Supplementary Note: Stepwise variation of a nanobody against the transcriptional regulator MraZ

The target was the bacterial transcriptional regulator MraZ: MLKLGFLGTFEHSLDEKGRVSIPSKYKKSIEQTTLDPEFRNIIVLVKSKEKCIEVIPAEEWARMMDEYSKNLKLDDSGEDLKYVNIKLSDASDQRIDKSGRILIPPKLRDYAGISKKAVFVGGGNRFYIWDEAEYEKYYRK

The starting binder was a nanobody, its residues numbered sequentially along the chain shown: QVQLVESGGGLVQAGGSLRLSCAASGSVSSIKAMGWYRQAPGKQRELVAAIWLELITVYADSVKGRFTLSRDNAKNTVYLQMNSLKPEDTAVYYCNVFSGGSYWGQGTQVTVSS

The predicted pose of the binder on its target:
Amino acid sequence: MLKLGFLGTFEHSLDEKGRVSIPSKYKKSIEQTTLDPEFRNIIVLVKSKEKCIEVIPAEEWARMMDEYSKNLKLDDSGEDLKYVNIKLSDASDQRIDKSGRILIPPKLRDYAGISKKAVFVGGGNRFYIWDEAEYEKYYRK
Amino acid sequence: QVQLVESGGGLVQAGGSLRLSCAASGSVSSIKAMGWYRQAPGKQRELVAAIWLELITVYADSVKGRFTLSRDNAKNTVYLQMNSLKPEDTAVYYCNVFSGGSYWGQGTQVTVSS
């Protein structure tokens, strides 16, 4: 079967508390590809290298972290753990509520410049959340 | 600087139970992961159980259904309840905390006799 497929571009507004709806097609993809029910409504938000938020389904993120842990030659604070530490220090997991919304934490909203409208952009096995204005700047230039 | 205090290890018969505790203190401004690894003689250290971020708990396949990880965020403490212990669970168990860096406990011996 195909891996996670997040395709298309969707625009949704944030409420005053910073909550935003996940596009229904993205939520369906998470539900169809998540094996463990405990992970079906959890996503992980991380800073992207670009001025946006990278979103990874929790089961895929956990699998990625497990793979990194198995392949590391561990020391207490060495360079081998630098990549894992970067992934952890900026990450925030969020539960998708019964209305299909997530909270984008203030720190991540500030990083990405997200205020009123968010643009969801598919990226294969993950998706991205942009501020509308930042999305236009990045993709129009 | 983060300090870790581990407790709860010891000697137990197969089928028995132990509860490990790990309390983090010092510069614990943002703990992003807490968990337990173990290392048997002559083997590499392996993940036993971890809570990643706030909502994501993972277990090694060999301990699923027997071990339960829990966390007290107010005390920055993680607990590992180990039930139905087997001789192959014998190892030194290390607490690991990610809080702006990776920190390790001194290790606590768990020995399961047949």
């Amino acid at each position: 079967m195909l891996k996670l497929g997040f395709l298309g571009t969707f625009e949704h507004s944030l409420d005053e508390k910073g909550r935003v709806s996940i596009p229904s097609k993205y939520k369906k993809s998470i539900e169809q590809t998540t094996l463990d029910p405990e992970f079906r409504n959890i996503i992980v938000l991380v800073k992207s290298k670009e001025k946006c938020i990278e979103v990874i389904p929790a089961e895929e993120w956990a699998r990625m972290m497990d793979e990194y842990s198995k392949n590391l030659k561990l020391d207490d604070s060495g360079e081998d753990l630098k990549y894992v530490n970067i992934k952890l220090s900026d990450a925030s997991d969020q539960r998708i509520d019964k209305s299909g919304r997530i909270l984008i934490p203030p720190k991540l909203r500030d990083y990405a410049g997200i205020s009123k409208k968010a643009v969801f952009v598919g990226g294969g096995n993950r998706f991205y959340i942009w501020d509308e204005a930042e999305y236009e700047k990045y993709y129009r230039k | 600087q983060v300090q870790l205090v581990e407790s709860g290890g010891g000697l137990v018969q197969a089928g028995g139970s132990l509860r490990l505790s790990c309390a983090a203190s010092g510069s614990v401004s943002s703990i992003k992961a807490m968990g337990w690894y173990r290392q048997a003689p002559g083997k590499q250290r392996e993940l036993v159980a971890a809570i990643w971020l706030e909502l994501i708990t993972v277990y090694a396949d060999s301990v699923k259904g027997r071990f339960t990880l829990s966390r007290d965020n107010a005390k920055n403490t993680v607990y590992l309840q180990m039930n139905s212990l087997k001789p192959e669970d014998t190892a030194v168990y290390y607490c690991n905390v990610f809080s702006g860096g990776s920190y390790w406990g001194q290790g606590t011996q768990v020995t399961v006799s047949s």

All structures and binding effects described here were computed with a model; none was measured.

The first variant combined Leu55Phe and Thr57Ile in CDR2 with Ser102His in CDR3. Leu55 packed against the target's Ile42, Asp93, Gln94 and Arg95, and its backbone hydrogen-bonded to Asp93. Thr57 only grazed Phe39, and Ser102 only grazed Leu81. Should these swaps be made, recognition of the target was predicted to improve, and all three were carried forward into the parent. Phe55 kept the backbone bond and the packing on Ile42 and Asp93, while His102 hydrogen-bonded to Tyr68 and packed on Leu72. A likely contributor was the larger, polar aromatic ring at 102, where serine had offered little, but the three swaps were not separated.

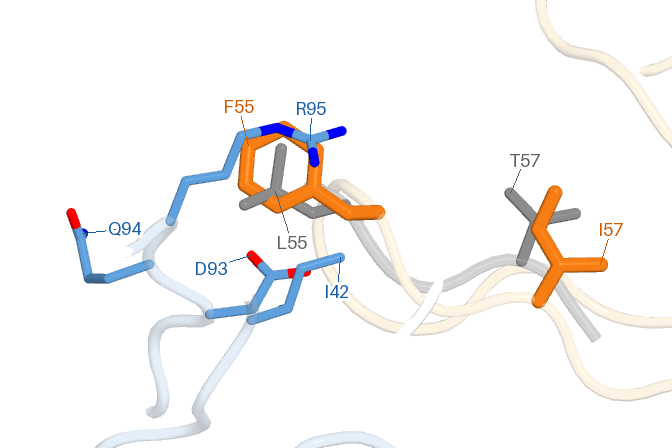
Close-up of Leu55Phe and Thr57Ile, with the old side chains in gray, the new ones in orange and the target's Ile42, Asp93, Gln94 and Arg95 in blue. In every panel, a dashed line is a polar contact in that particular model; the text follows the consensus of the predictions, so the two can differ.

The next variant carried Ile56Tyr and Ile57Tyr, both in CDR2. In the parent, Ile56 packed into a largely nonpolar patch of the target formed by Phe39, Ile42, Ala58, Trp61 and Ala62; Ile57 only grazed Phe39. Scored in silico, the pair came out neutral, and the parent was kept. Tyr56 still packed on Phe39 and Ala62, and added Met65 and a hydrogen bond to Asp66, but the modelled pose shifted and the backbone bonds from Glu54 and Phe55 to Asp93 disappeared. These gains and losses may have offset each other.

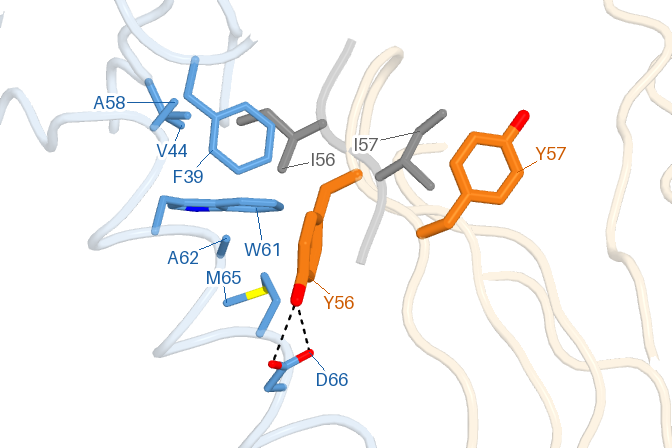
Close-up of Ile56Tyr and Ile57Tyr, with the target's Phe39, Val44, Ala58, Trp61, Ala62, Met65 and Asp66.

Val28Thr in CDR1, Leu53Gly in CDR2 and Ser99Val in CDR3 were then tried together. Neither Val28 nor Ser99 had a steady contact with the target, whereas Leu53 packed on Val44, Trp61, Ala91 and Asp93. The variant looked, by prediction, like a worse binder than the parent, and it was set aside. Gly53 retained only a faint contact with Asp93, and Phe98 lost its packing on Leu81 and Val84. The missing nonpolar side chain at 53 probably mattered, although the variant did not isolate it.

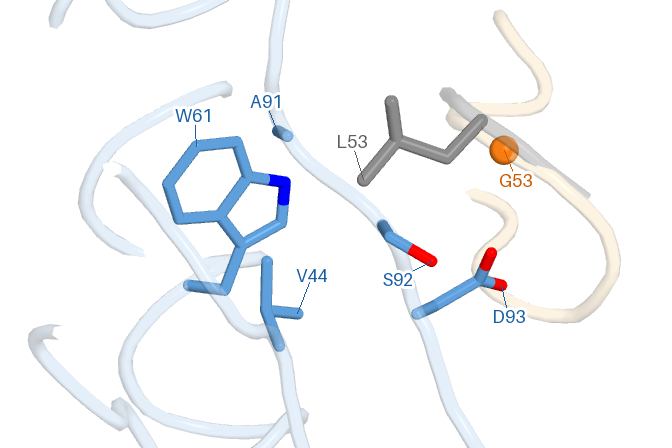
Close-up of Leu53Gly, with the target's Val44, Trp61, Ala91, Ser92 and Asp93.

Another variant joined Phe55His in CDR2 to Phe98Asp and Gly100Arg in CDR3. Phe55 packed on the target's Ile42, Asp93 and Arg95; Phe98 packed on Leu81, Val84, Asn85 and Leu88; and the backbone of Gly100 hydrogen-bonded to Asn85. Introducing the three swaps was predicted to decrease affinity for the target by a large margin, so the parent stayed. His55 kept its backbone bond but packed only on Asp93, Asp98 barely reached Tyr68 and Leu88, and Arg100 made only loose contacts. An acidic side chain probably suited the nonpolar surroundings of Phe98 poorly, though the swaps cannot be ranked against one another.

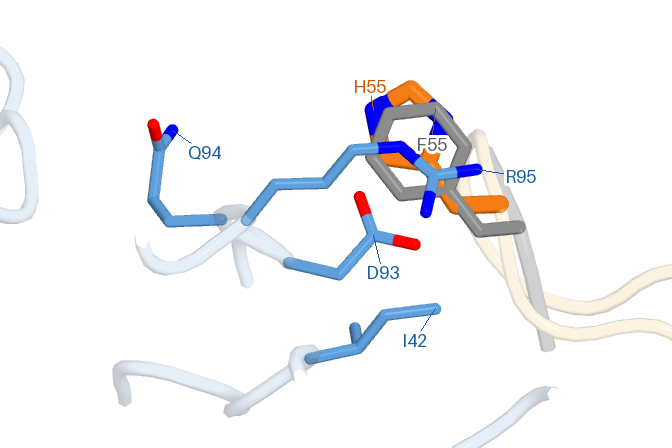
Close-up of Phe55His, with the target's Ile42, Asp93, Gln94 and Arg95.

Trp52Arg and Phe55Leu in CDR2 were combined with Gly100Ala in CDR3, the second swap restoring the starting residue. Trp52 packed on the target's Met65, Tyr68 and Leu88; Phe55 and Gly100 had the contacts already described. With these swaps in place, affinity was expected to fall sharply, and the parent was retained. Arg52 packed on Trp61 and Leu88 but no longer on Met65 or Tyr68. Leu55 regained its original contacts, and Ala100 had no steady one. Replacing a broad aromatic side chain with a charged one is a plausible cause, but not an isolated one.

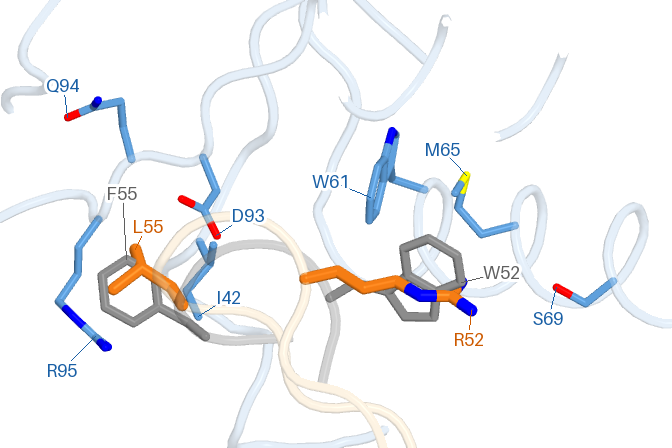
Close-up of Trp52Arg and Phe55Leu, with the target's Ile42, Trp61, Met65, Ser69, Asp93, Gln94 and Arg95.

Phe55His returned in a variant with His102Val in CDR3. His102 had been hydrogen-bonded to the target's Tyr68 and packed on Leu72. Should both swaps be made, recognition was predicted to deteriorate, and neither was kept. His55 again held its backbone bond to Asp93 but lost the packing on Ile42 and Arg95. Val102 turned to Leu81 instead. Lys32 gained packing on Ser89 and a bond to the backbone of Ala91, which evidently did not compensate. Valine cannot hydrogen-bond through its side chain, which may explain part of the loss.

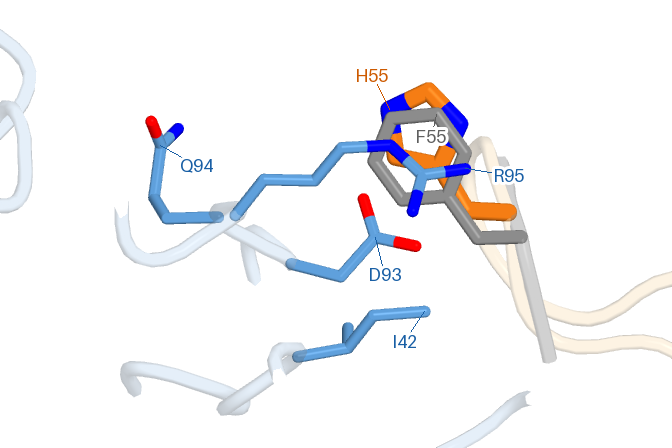
Close-up of Phe55His, with the target's Ile42, Asp93, Gln94 and Arg95.

Val28Thr in CDR1 was next paired with Val58Thr in CDR2. Val28 had no steady contact, while Val58 packed on the target's Ala62 and Asp66. Scored by the model, the variant was a predicted gain, and both swaps entered the parent. Thr28 remained without a steady contact, and Thr58 packed only on Ala62. Lys32 now packed on Ser89 and bonded to the backbone of Ala91, but the same contacts had appeared in the previous, weaker variant. The contacts therefore do not fully explain the result.

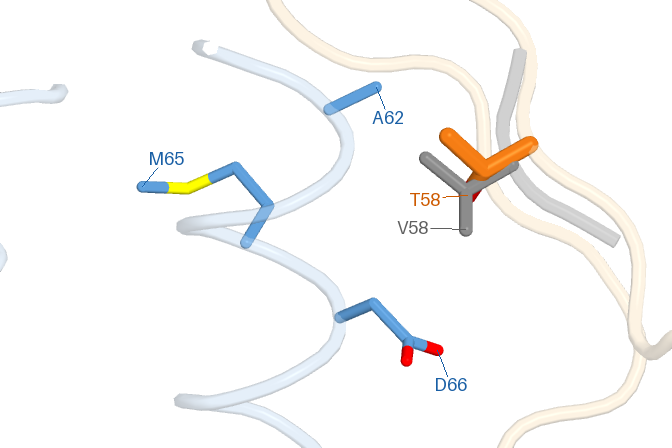
Close-up of Val58Thr, with the target's Ala62, Met65 and Asp66.

Ile56Tyr was tried again, now with Thr58Asp beside it in CDR2. Ile56 packed on the target's Phe39, Ile42, Ala58, Trp61 and Asp93, and Thr58 on Ala62. The variant looked like a worse binder than the parent in the predictions, and the parent stood. Tyr56 packed on Phe39, Ala62 and Met65 and hydrogen-bonded to Asp66, but the backbone bonds of Glu54 and Phe55 to Asp93 were lost. Asp58 lay close to the target's Asp66, and repulsion between like charges probably contributed.

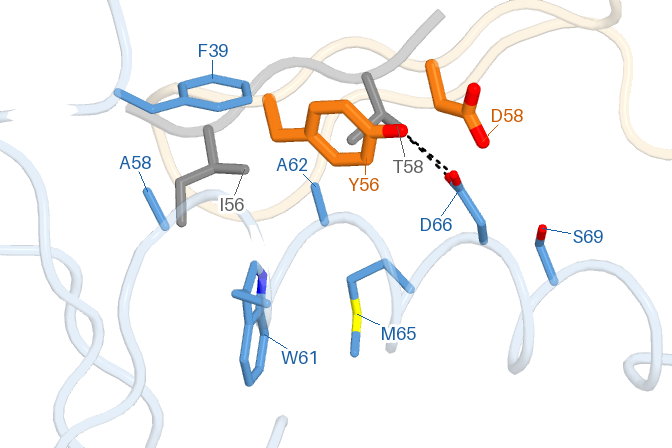
Close-up of Ile56Tyr and Thr58Asp, with the target's Phe39, Ala58, Trp61, Ala62, Met65, Asp66 and Ser69.

Leu53Glu and Phe55Tyr, both in CDR2, formed the following variant. Leu53 packed on the target's Val44, Trp61, Leu88, Ala91 and Asp93; Phe55 packed on Asp93 and Arg95 and held its backbone bond to Asp93. Introducing the pair was predicted to decrease affinity greatly, and the parent was unchanged. The model could not place this variant reliably, so no new contacts can be described. A negative charge at 53, near the target's Asp93, was probably unfavorable; the share due to Tyr55 is unknown.

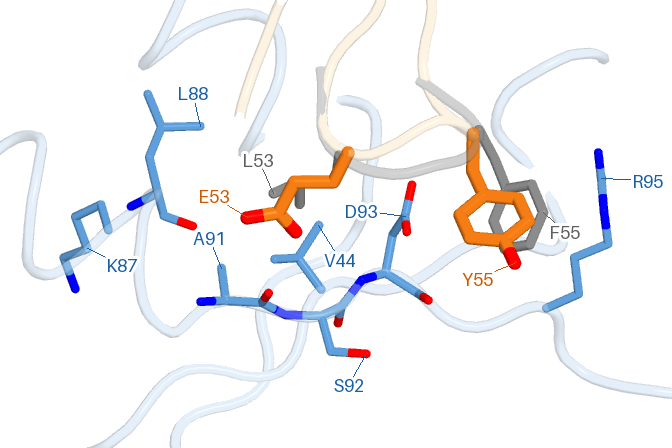
Close-up of Leu53Glu and Phe55Tyr, the variant laid onto the earlier design's pose, with the target's Val44, Lys87, Leu88, Ala91, Ser92, Asp93 and Arg95.

Ile56Asn in CDR2 was then combined with Gly100Asp in CDR3. Ile56 had the nonpolar contacts listed above, and Gly100 made only slight contact with the target's Leu81, Asn85 and Ser89. With both swaps made, affinity would probably decrease, according to the model, and the parent was kept. Asn56 packed only on Trp61 and Ala62, Asp100 had no steady contact, and the pose shifted, with the backbone bond from Glu54 to Asp93 lost. The smaller, polar asparagine probably filled the nonpolar patch less well.

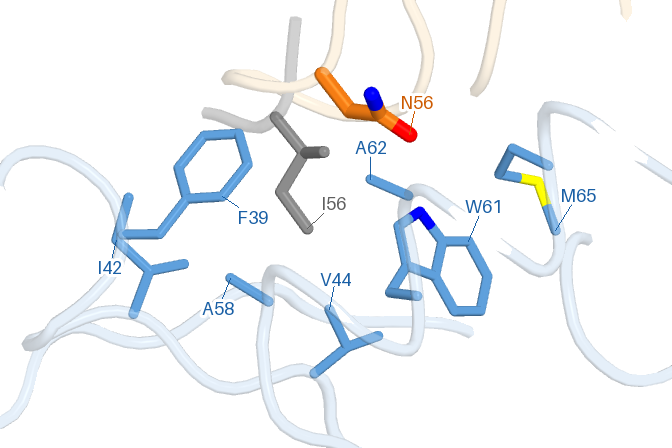
Close-up of Ile56Asn, with the target's Phe39, Ile42, Val44, Ala58, Trp61, Ala62 and Met65.

Leu53Gly reappeared with His102Asp in CDR3. Leu53 still packed on Val44, Trp61, Leu88, Ala91 and Asp93 of the target, and His102 bonded to Tyr68 while packing on Tyr68 and Leu72. Should the two swaps be made, recognition was predicted to deteriorate, and the parent remained in place. Gly53 barely met Asp93. Asp102 preserved the bond to Tyr68 and the packing on Leu72, so the lost side chain at 53 was the likelier cause.

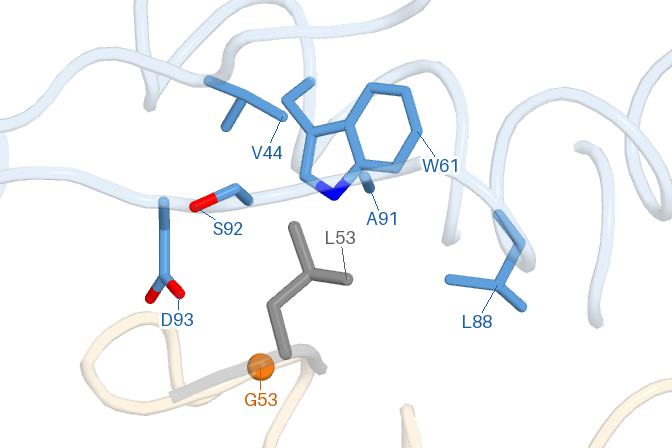
Close-up of Leu53Gly, with the target's Val44, Trp61, Leu88, Ala91, Ser92 and Asp93.

The next variant joined Ser30Asp in CDR1 to Ser99Val in CDR3. Neither serine had a steady contact with the target. Scored in silico, the pair gave a predicted gain, and both swaps were carried into the parent. Asp30 only grazed Ser89, and Val99 still had no steady contact. Elsewhere, Trp52 gained packing on Tyr68 and Phe98 on Ser89, while Tyr37 lost a hydrogen bond to Ser69. These small changes give no clear reason for the improvement.

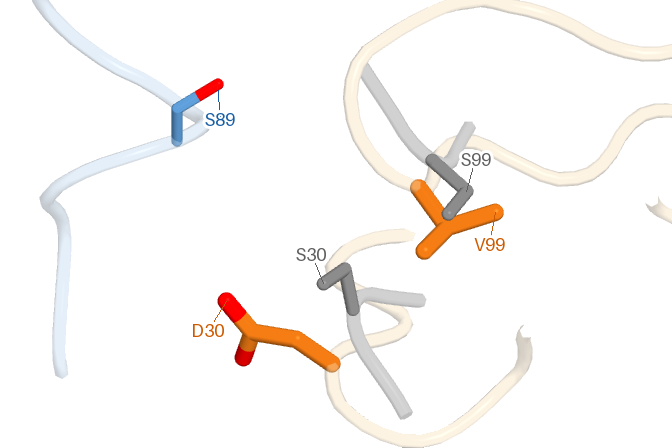
Close-up of Ser30Asp and Ser99Val, with the target's Ser89.

Thr58Ala in CDR2 and Phe98Tyr in CDR3 were tested together. Thr58 packed on the target's Ala62, and Phe98 on Leu88 and Ser89. The variant looked like a weaker binder than the parent by prediction, and its swaps were dropped. Ala58 lost its steady contact. Tyr98 packed on Asn85 and Leu88 and hydrogen-bonded to Asn85 and Ser89, yet these added bonds brought no net benefit. The contacts do not settle which swap was responsible.

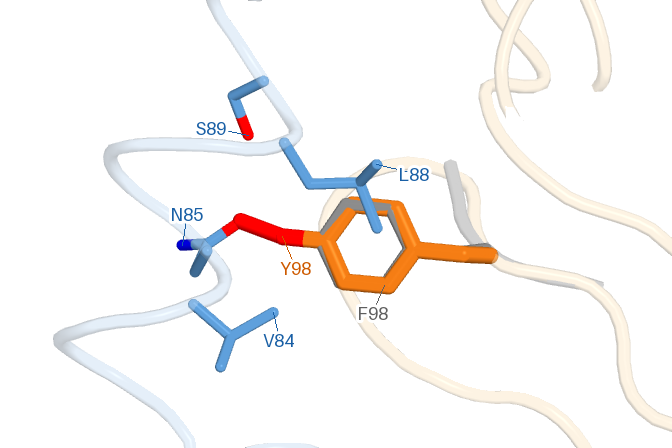
Close-up of Phe98Tyr, with the target's Val84, Asn85, Leu88 and Ser89.

Phe55Gln in CDR2 was paired with His102Ile in CDR3. Phe55 packed on the target's Ile42, Asp93 and Arg95, and His102 made its usual contacts with Tyr68 and Leu72. Introducing both was predicted to decrease affinity strongly, so the parent stayed as it was. Gln55 kept the backbone bond to Asp93 and the packing on Ile42, and added a hydrogen bond to Arg95. Ile102 packed on Leu81 and Asn85, without the bond to Tyr68. Loss of an aromatic side chain at both positions may have been costly.

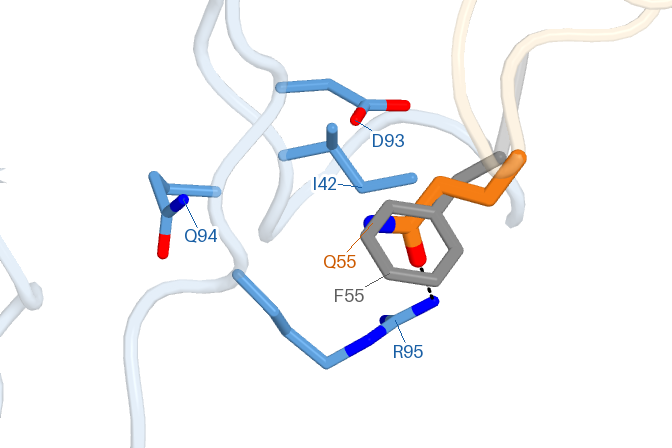
Close-up of Phe55Gln, with the target's Ile42, Asp93, Gln94 and Arg95.

Lys32Tyr in CDR1 and Glu54Asn in CDR2 came next. Lys32 packed on the target's Leu88 and Ser89 and hydrogen-bonded to the backbone of Ala91; Glu54 bonded to Asp93 through its own backbone. With these swaps, affinity would probably drop substantially, the model indicated, and neither was adopted. Tyr32 kept the packing but lost the bond to Ala91. Asn54 kept its backbone bond and gained a further hydrogen bond to, and packing on, Asp93. The loss may therefore lie more with Lys32, though this was not tested separately.

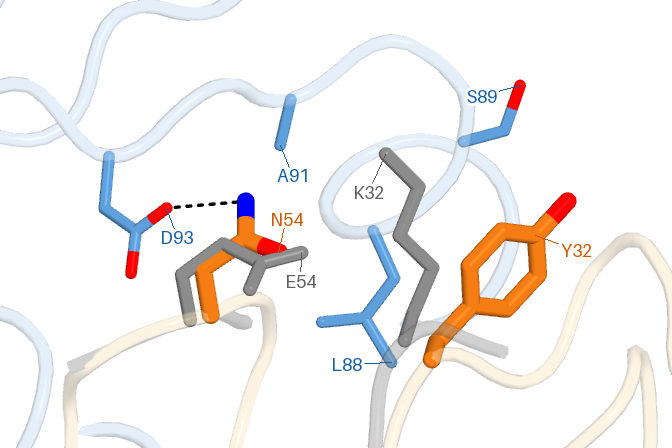
Close-up of Lys32Tyr and Glu54Asn, with the target's Leu88, Ser89, Ala91 and Asp93.

Leu53Gly and His102Asp were then repeated as a pair on the newer parent. Leu53 packed on the target's Val44, Trp61, Ala91 and Asp93, and His102 bonded to Tyr68 and packed on Tyr68 and Leu72. Should the swaps be made, recognition was again predicted to deteriorate, and the parent was kept. Gly53 barely touched Asp93, whereas Asp102 retained the bond to Tyr68 and the packing on Leu72. As before, the missing nonpolar side chain at 53 is the simplest explanation.

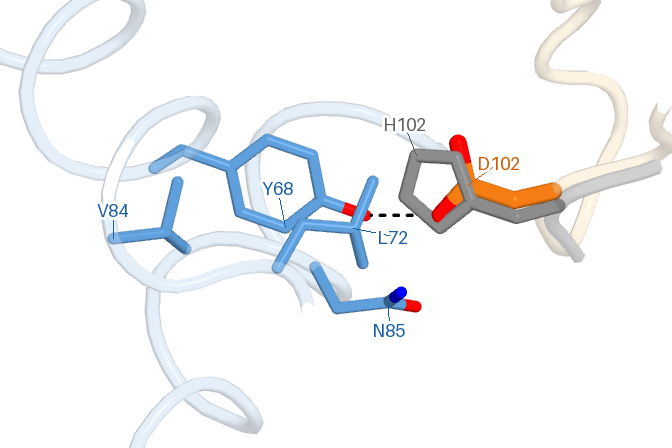
Close-up of His102Asp, with the target's Tyr68, Leu72, Val84 and Asn85.

A further variant carried Leu53Arg in CDR2 and Phe98Asn in CDR3. Leu53 had the contacts just described, and Phe98 packed on the target's Leu88 and Ser89. Scored by the model, this was a large predicted loss, and the parent was retained. Arg53 packed on Leu88 and Ala91 and bonded to the backbone of Ala91, but Lys32 lost its own bond there. Asn98 barely touched Asn85 and Leu88. Exchanging two nonpolar side chains for polar ones probably weakened the packing.

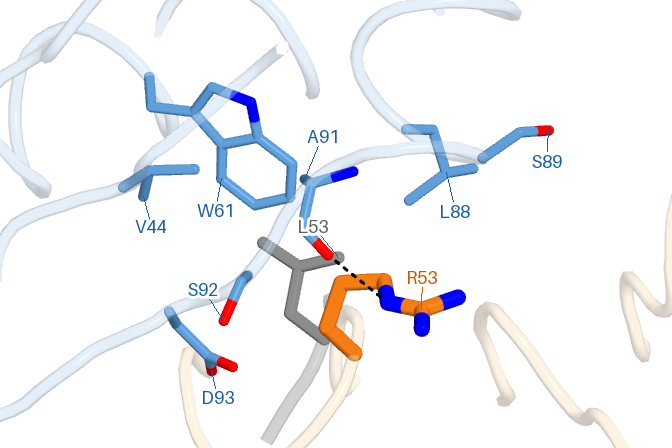
Close-up of Leu53Arg, with the target's Val44, Trp61, Leu88, Ser89, Ala91, Ser92 and Asp93.

The best design overall was therefore the parent established with Ser30Asp and Ser99Val, which also carried Val28Thr, Leu55Phe, Thr57Ile, Val58Thr and Ser102His. It was predicted to bind far better than the starting nanobody: QVQLVESGGGLVQAGGSLRLSCAASGSTSDIKAMGWYRQAPGKQRELVAAIWLEFIITYADSVKGRFTLSRDNAKNTVYLQMNSLKPEDTAVYYCNVFVGGHYWGQGTQVTVSS

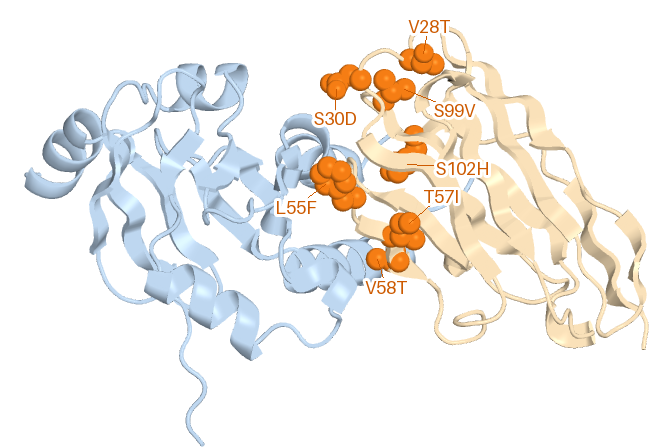
The whole final complex, with the target in pale blue, the binder in pale orange and the side chains that differ from the start shown as orange spheres.

For this target, the predictions favor a CDR2 rich in nonpolar and aromatic side chains. Leu53 should stay nonpolar: glycine, glutamate and arginine all appeared in weaker variants. Phenylalanine is favored at 55, where histidine, leucine, tyrosine and glutamine each accompanied a loss, always alongside another swap. Isoleucine suits 56; tyrosine there was neutral in one pairing and worse in another, and asparagine was worse. Trp52 is best kept, on the evidence of a single combined variant. At 58, threonine is favored, and an acid near the target's Asp66 is best avoided.

In CDR3, the predictions favor phenylalanine at 98 over aspartate, asparagine or even tyrosine, and histidine at 102, which meets the target's Tyr68 and Leu72. Valine and isoleucine at 102 lost the bond to Tyr68; aspartate kept it, but was tried only beside Leu53Gly. Gly100 is best left alone, since arginine, alanine and aspartate all occurred in losing variants. In CDR1, Lys32 appears worth keeping for its contacts with Leu88, Ser89 and the backbone of Ala91. The swaps at 28, 30 and 99 accompanied gains without clear contacts to explain them, so they offer weaker guidance. Because nearly every swap was tested in company, these preferences remain provisional, and only experiment could show whether the design binds.